Side Chains at Work: A Small Helical Binder on a PA14 Domain Protein

Our target is a PA14 domain-containing protein from an unclassified Motiliproteus, a bacterium. Here is its sequence, which may cover only one domain of the protein.

Target sequence: MSATAISARSKTQGRRYSGWIGVCSLLISLTFYPLTANADEDDETITGAQPIASQPSKSDIEPGLSVTYYYAMFEDVAYISKLVKGKPGQPIAMLDHDTDTGKVLTSKRSMGVGAEIRGMIQFPEAGTYILRINSNDGVKLSIAGILVYEDPYIHSDIMSDPINFVVEKAGWYDLEIDYYQKKGTSALGLYWTPPQGDTEVAVPAKFYGHLK

The site is a patch made mostly of loops. On the target, Tyr71, Ala72, Met73, Leu83, Val84 and Met111 offer greasy or aromatic surface, while Lys85, Lys87, Arg109 and Lys183 ring it with positive charge. The binder is a 66-residue miniprotein that meets this patch with its first two helices.

Starting binder sequence: SEDEAQVQSEVDYVRAQLADPGVTLEDLEDLLQMLRMMRAESPDNADIAALIVQTKGMIAEARAQQ

In silico complex, binder last:
Amino acid sequence: MSATAISARSKTQGRRYSGWIGVCSLLISLTFYPLTANADEDDETITGAQPIASQPSKSDIEPGLSVTYYYAMFEDVAYISKLVKGKPGQPIAMLDHDTDTGKVLTSKRSMGVGAEIRGMIQFPEAGTYILRINSNDGVKLSIAGILVYEDPYIHSDIMSDPINFVVEKAGWYDLEIDYYQKKGTSALGLYWTPPQGDTEVAVPAKFYGHLK
Amino acid sequence: SEDEAQVQSEVDYVRAQLADPGVTLEDLEDLLQMLRMMRAESPDNADIAALIVQTKGMIAEARAQQ
């Protein structure tokens, strides 16, 4: 019997439309996503982020994110600046770091690395961006002073669930990341699907910066 | 200098970890690896050299008790 079930799995148009349509007819569309009241309804949505009040000019901006490194064996991102004195590092061009045995980010070490990362991210258009953060080990990421994602303890590579980030005004926004890797592999990445796009990509390097 | 102050703070951190009565064999092995990276960057630092010797001794003692 074909009426079953089946076709609804598809995931679809972002709007919750009543399964009654499949009931009503003829029947079958609706319905119900297979298995899929997927995490979209449960995804976090962040609103109210404000751009930097005095937007910097191009001449004020250095490429990449500023970083201070702290070398200790961390287990909680809350402590990255609390155990040792920091050391300035080379700027991080973009957040797409994933390595098995290499040095962590722009640091000179492959274990015991805490990173206090500061700068700005540019949202070139208003609209809702879908963000995802990849991390190994712990991370805390805020945009415009608003906590976007936190996974503070030791873990292997974890890509976050999607996070809907509403940008009401194009421009540069403050970006703050605290991150560490204790040992082994390491990862830190920020990915977006822009409002006019349908493909998730690592946020391109041109959309990062820090003040001189 | 700031480089010297930063290295000293790492030395002090390792000393505190070695003095913690809860330190485990895994902790000691991790600290030894960290100390070797510190030595690569400051090869003439006598405190780092002494901490490497101390940590190796503590590892040997912990392994003998397993």

Everything here is computed: both the structures and the gains or losses in binding are a model's predictions, and nobody has observed them in an experiment. Each design below alters the incumbent, the best design so far.

Problem: Would you be able to tell me whether E10D together with Y13I, both in the binder's helix 1, damages the interface between this binder and the target?
Solution: Yes, binding likely suffers, and badly. In the incumbent, binder Glu10 packs against target Tyr71 and forms a salt bridge with Arg109, while binder Tyr13 lies on Ala72, Leu83 and Val84 and hydrogen-bonds to the backbone of Met73. With both swaps, the model finds no placement it trusts. Ile13 has no hydroxyl to replace that hydrogen bond, which may contribute, but the pair can't be untangled. The incumbent stays.

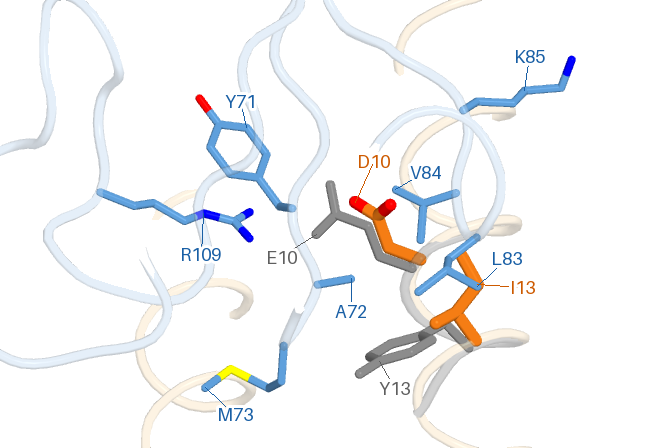
E10D and Y13I near target residues Tyr71, Met73, Leu83 and Arg109, with the old side chains gray, the new ones orange and the target's residues blue; the variant is laid onto the earlier design's pose. Each close-up shows one of several predicted models, with close polar atoms joined by dashes; only those that persist from model to model count as bonds in the text.

Problem: Does E41K, in the binder's helix 2, favour binding or disfavour it?
Solution: Disfavours it, by a large predicted margin. Binder Glu41 makes a salt bridge with target Arg109. Lys41 puts a positive charge where the target is already positive, so repulsion is the likely reason, and no dependable pose comes back. The incumbent is unchanged.

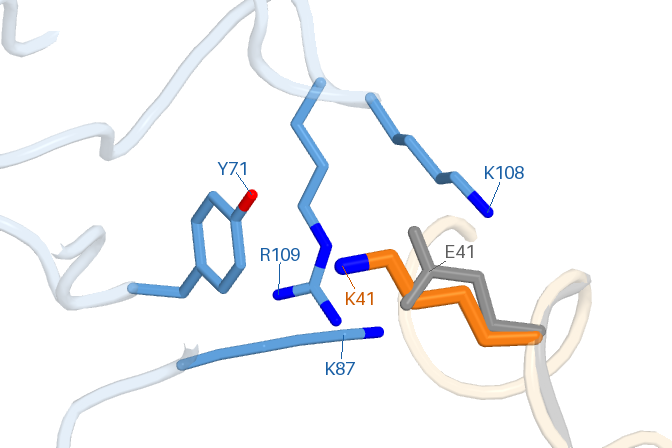
E41K near target residues Tyr71, Lys87, Lys108 and Arg109, with the variant laid onto the earlier design's pose.

Problem: Is D30Y, joined by E41W, likely to strengthen binding? Both positions are in helix 2.
Solution: No, it probably weakens it a great deal. Binder Asp30 touches target Met73 and pairs its charge with Lys183, and Glu41 does the same with Arg109. Both swaps replace an acid with a neutral aromatic, so two salt bridges lose their binder half. That plausibly explains the lack of a reliable pose, though not which swap matters more. The incumbent stands.

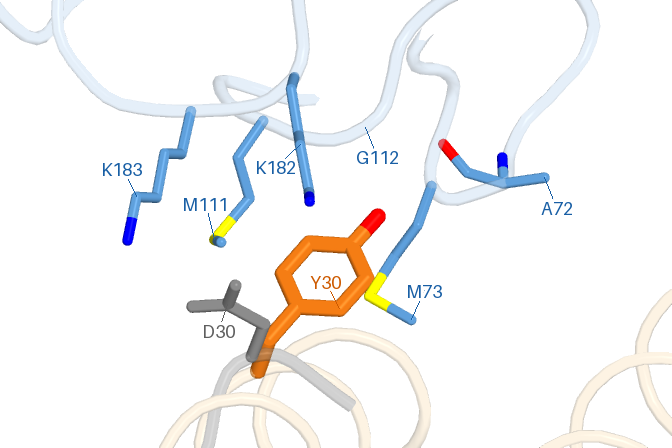
D30Y near target residues Met73, Met111, Lys182 and Lys183.

Problem: Would you be able to tell me whether M37T, in helix 2, damages the interface?
Solution: Yes, binding likely suffers, and heavily. Binder Met37 rests on target Arg109 and Met111. In the new model the binder sits differently, and Thr37 meets Ala72 and Leu83 instead, with a hydrogen bond to the backbone of Met73. Thr is smaller and uncharged, so it probably holds the original spot poorly. We keep the incumbent.

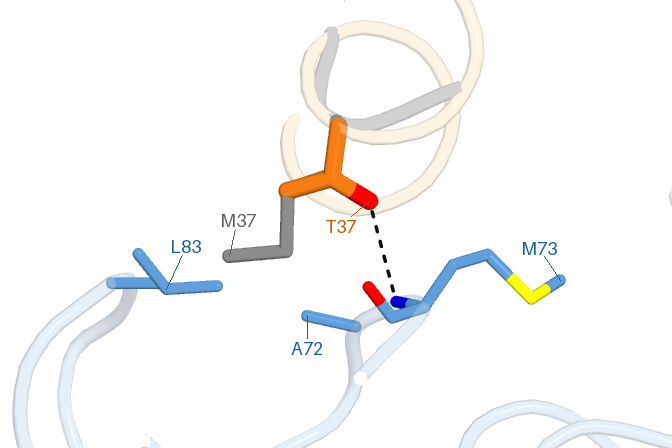
M37T near target residues Ala72, Met73 and Leu83, with the old binder laid onto the new pose.

Problem: Does E10D with E26Q, one swap in each helix, favour binding or disfavour it?
Solution: Disfavours it strongly, the model expects. Asp10 keeps the salt bridge to target Arg109 but loses the packing on Tyr71, and Gln26 has no steady partner where Glu26 had paired with Lys183. The binder also shifts: Glu2 now bridges to Lys85, while Ala5 and Gln6 leave that lysine. Asp is shorter than Glu, which may explain the lost packing, but neither swap can be blamed alone. The incumbent remains.

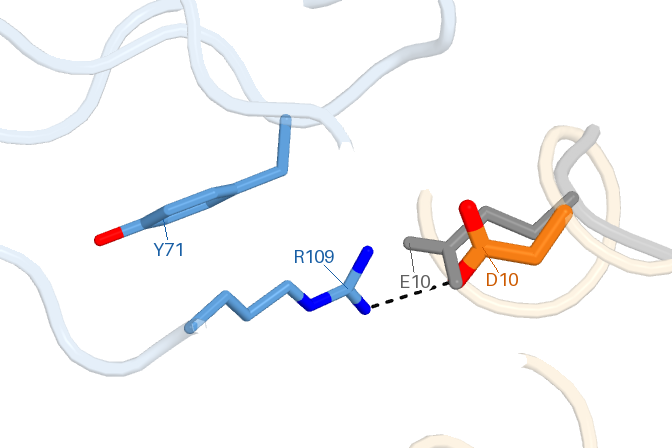
E10D near target residues Tyr71 and Arg109, with the old binder laid onto the new pose.

Problem: Is S9Y, in helix 1, likely to strengthen binding?
Solution: No, it probably weakens it, though less drastically than the swaps so far. Binder Ser9 nestles against target Val84 and Lys85 and hydrogen-bonds to the backbone of Lys85. Tyr9 covers Ala72, Leu83 and Val84 but gives up that hydrogen bond, and Glu10 loses its packing on Tyr71. The likely cause is bulk: a large ring where a small side chain fitted. The incumbent is kept.

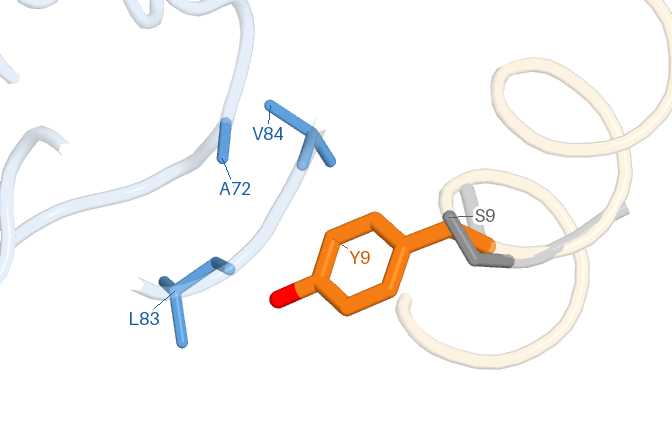
S9Y near target residues Ala72, Leu83 and Val84, with the old binder laid onto the new pose.

Problem: Would you be able to tell me whether E10Y, made alone in helix 1, damages the interface?
Solution: Yes, binding likely suffers greatly. Binder Glu10 both packs on target Tyr71 and bridges to Arg109. Tyr10 could offer a ring to the first but no charge to the second, and the model commits to no pose. Losing the negative charge is the simplest explanation. The incumbent holds its place.

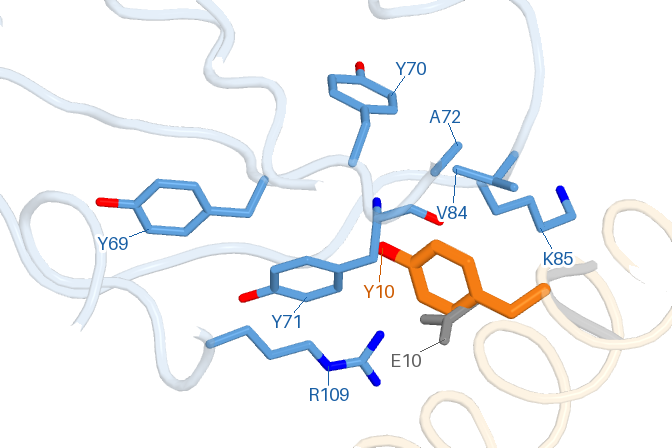
E10Y near target residues Tyr71, Val84, Lys85 and Arg109, with the variant laid onto the earlier design's pose.

Problem: Does M34N with M37L, both in helix 2, favour binding or disfavour it?
Solution: Disfavours it, with a large predicted loss. Binder Met34 packs on target Ala72 and Met73, and Met37 on Arg109 and Met111. Asn34 brings a polar group to a greasy contact, a plausible fault, but Leu37 changed too, and no credible pose shows what each does. The incumbent carries on.

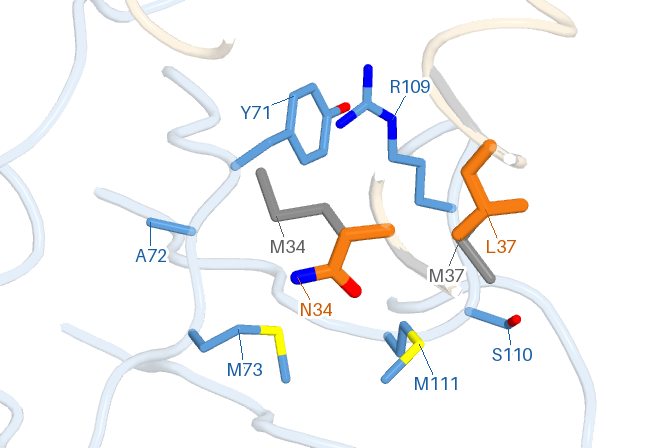
M34N and M37L near target residues Ala72, Met73, Arg109 and Met111, with the variant laid onto the earlier design's pose.

Problem: Is E41D, in helix 2, likely to strengthen binding?
Solution: No, probably neutral. Asp41 keeps the salt bridge to target Arg109 and adds one to Lys108. Since Asp carries the same charge as Glu, it is no surprise that binding is expected to hold. With no clear gain, the swap is not carried forward.

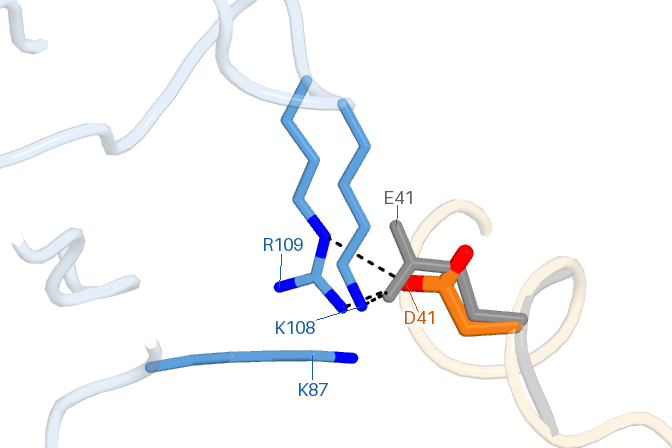
E41D near target residues Lys87, Lys108 and Arg109.

Problem: Would you be able to tell me whether Y13L, on its own in helix 1, damages the interface?
Solution: Yes, binding likely suffers severely. Binder Tyr13 combines packing on target Ala72, Leu83 and Val84 with a hydrogen bond to the backbone of Met73. Leu13 is greasy but has neither ring nor hydroxyl, which probably matters, since the model offers no firm pose. The incumbent stays.

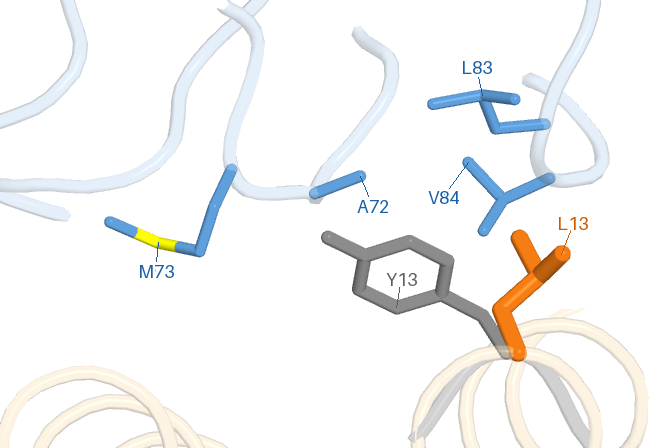
Y13L near target residues Ala72, Met73, Leu83 and Val84, with the variant laid onto the earlier design's pose.

Problem: Does M37Q, in helix 2, favour binding or disfavour it?
Solution: Disfavours it, again by a wide predicted margin. Binder Met37 had target Arg109 and Met111; Gln37 turns up at Met73, packing there and hydrogen-bonding to its backbone, in a different overall pose. Gln is polar yet uncharged, so it probably gives Arg109 and Met111 too little to hold on to. No change to the incumbent.

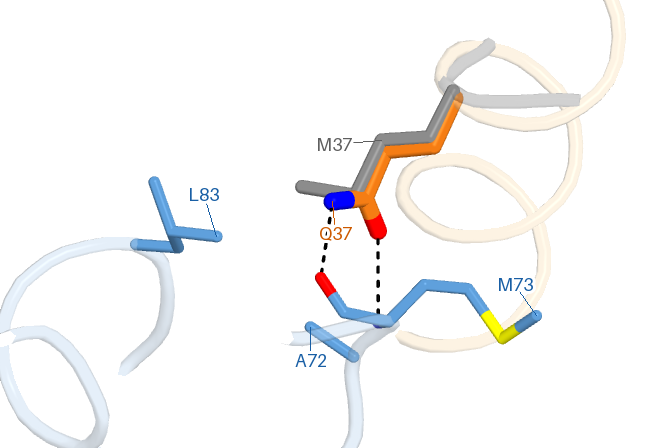
M37Q near target residues Ala72, Met73 and Leu83, with the old binder laid onto the new pose.

Problem: Is M38A, in helix 2, likely to strengthen binding?
Solution: Yes, likely, and it is carried forward in the new incumbent. Position 38 is marginal, with only a faint contact to target Arg109 before and after. Elsewhere, binder Glu41 gains a salt bridge with Lys87, while Gln6 loses its packing on Lys85 and Glu10 its packing on Tyr71. These mixed contacts don't really explain the gain.

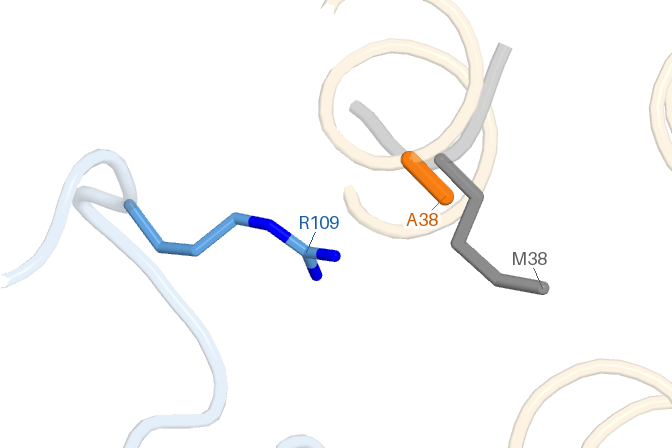
M38A near target residue Arg109.

Problem: Would you be able to tell me whether M34F with M37E, both in helix 2 and added to M38A, damages the interface?
Solution: No, it likely benefits binding, and both swaps join the incumbent. Phe34 keeps Met34's contacts with target Tyr71, Ala72 and Met73 and adds Gly112. Glu37 still packs on Arg109 and Ser110, and gains a salt bridge with Lys103 plus hydrogen bonds to Ser110 and to the backbone of Ser110 and Met111. A negative charge among basic residues probably helps, but the two swaps were not tested apart.

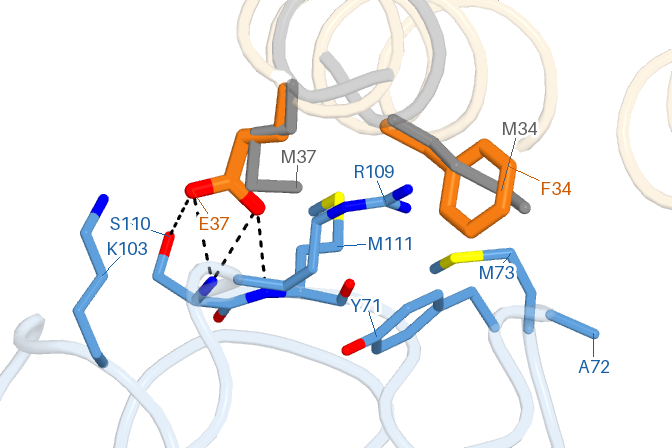
M34F and M37E near target residues Tyr71, Met73, Lys103, Arg109, Ser110 and Met111.

Problem: Does Y13F in helix 1, with E37H in helix 2, favour binding or disfavour it?
Solution: Disfavours it, and the expected loss is large. Phe13 keeps Tyr13's packing on target Ala72, Met73, Leu83 and Val84 but loses the hydrogen bond to the backbone of Met73. His37 keeps only Met111, dropping the salt bridge with Lys103 and the hydrogen bonds. Lost polar contacts are the likely theme, with the blame shared. The incumbent stays.

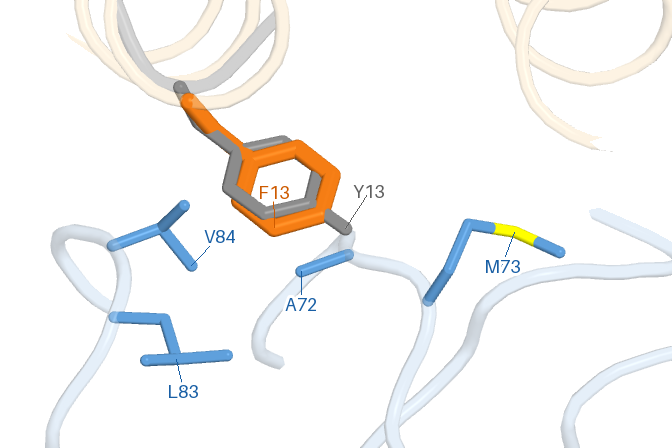
Y13F near target residues Ala72, Met73, Leu83 and Val84.

Problem: Is E26Y with Q33M, both in helix 2, likely to strengthen binding?
Solution: No, probably neutral. Tyr26 loses the salt bridge that binder Glu26 made with target Lys183, while Met33 packs on Met111 just as Gln33 did. That salt bridge may therefore contribute little, unless Met33 quietly compensates. The incumbent is not replaced.

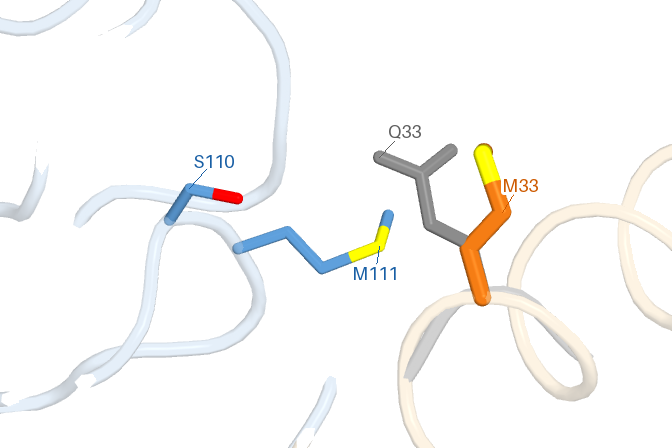
Q33M near target residues Ser110 and Met111.

The best design overall is thus the start plus M38A, M34F and M37E, and its predicted binding is far better than the start's.

Final binder sequence: SEDEAQVQSEVDYVRAQLADPGVTLEDLEDLLQFLREARAESPDNADIAALIVQTKGMIAEARAQQ

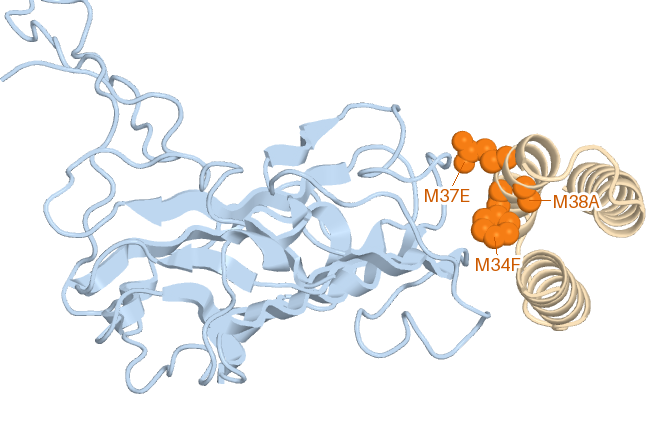
The whole final complex, with the target pale blue, the binder pale orange and the side chains that differ from the start shown as orange spheres.

So what does this target want from a binder? The predictions favor acids facing its basic residues. Keep Glu at position 10, where Tyr alone fails and Asp fails in both pairings. Keep an acid at 41, where Asp does about as well as Glu and Lys does badly. At 37, Glu looks best, though it was accepted only alongside Phe34; Thr and Gln each fail alone, and Leu and His fail in pairs.

For the greasy surface, keep Tyr at 13: Leu fails alone, and Ile and Phe fail in company. Phe at 34 suits target Tyr71, Ala72 and Met73, with its share of the gain unproven. Prefer small Ser to Tyr at 9, and Ala to Met at 38, even though the contacts leave that last gain unexplained. Asp30 is worth keeping, but its only replacement came with a second swap. Positions 26 and 33 seem more forgiving, since changing both to Tyr and Met costs nothing clear. Above all, avoid placing positive charge beside target Arg109, or trading the binder's key acids for neutral side chains.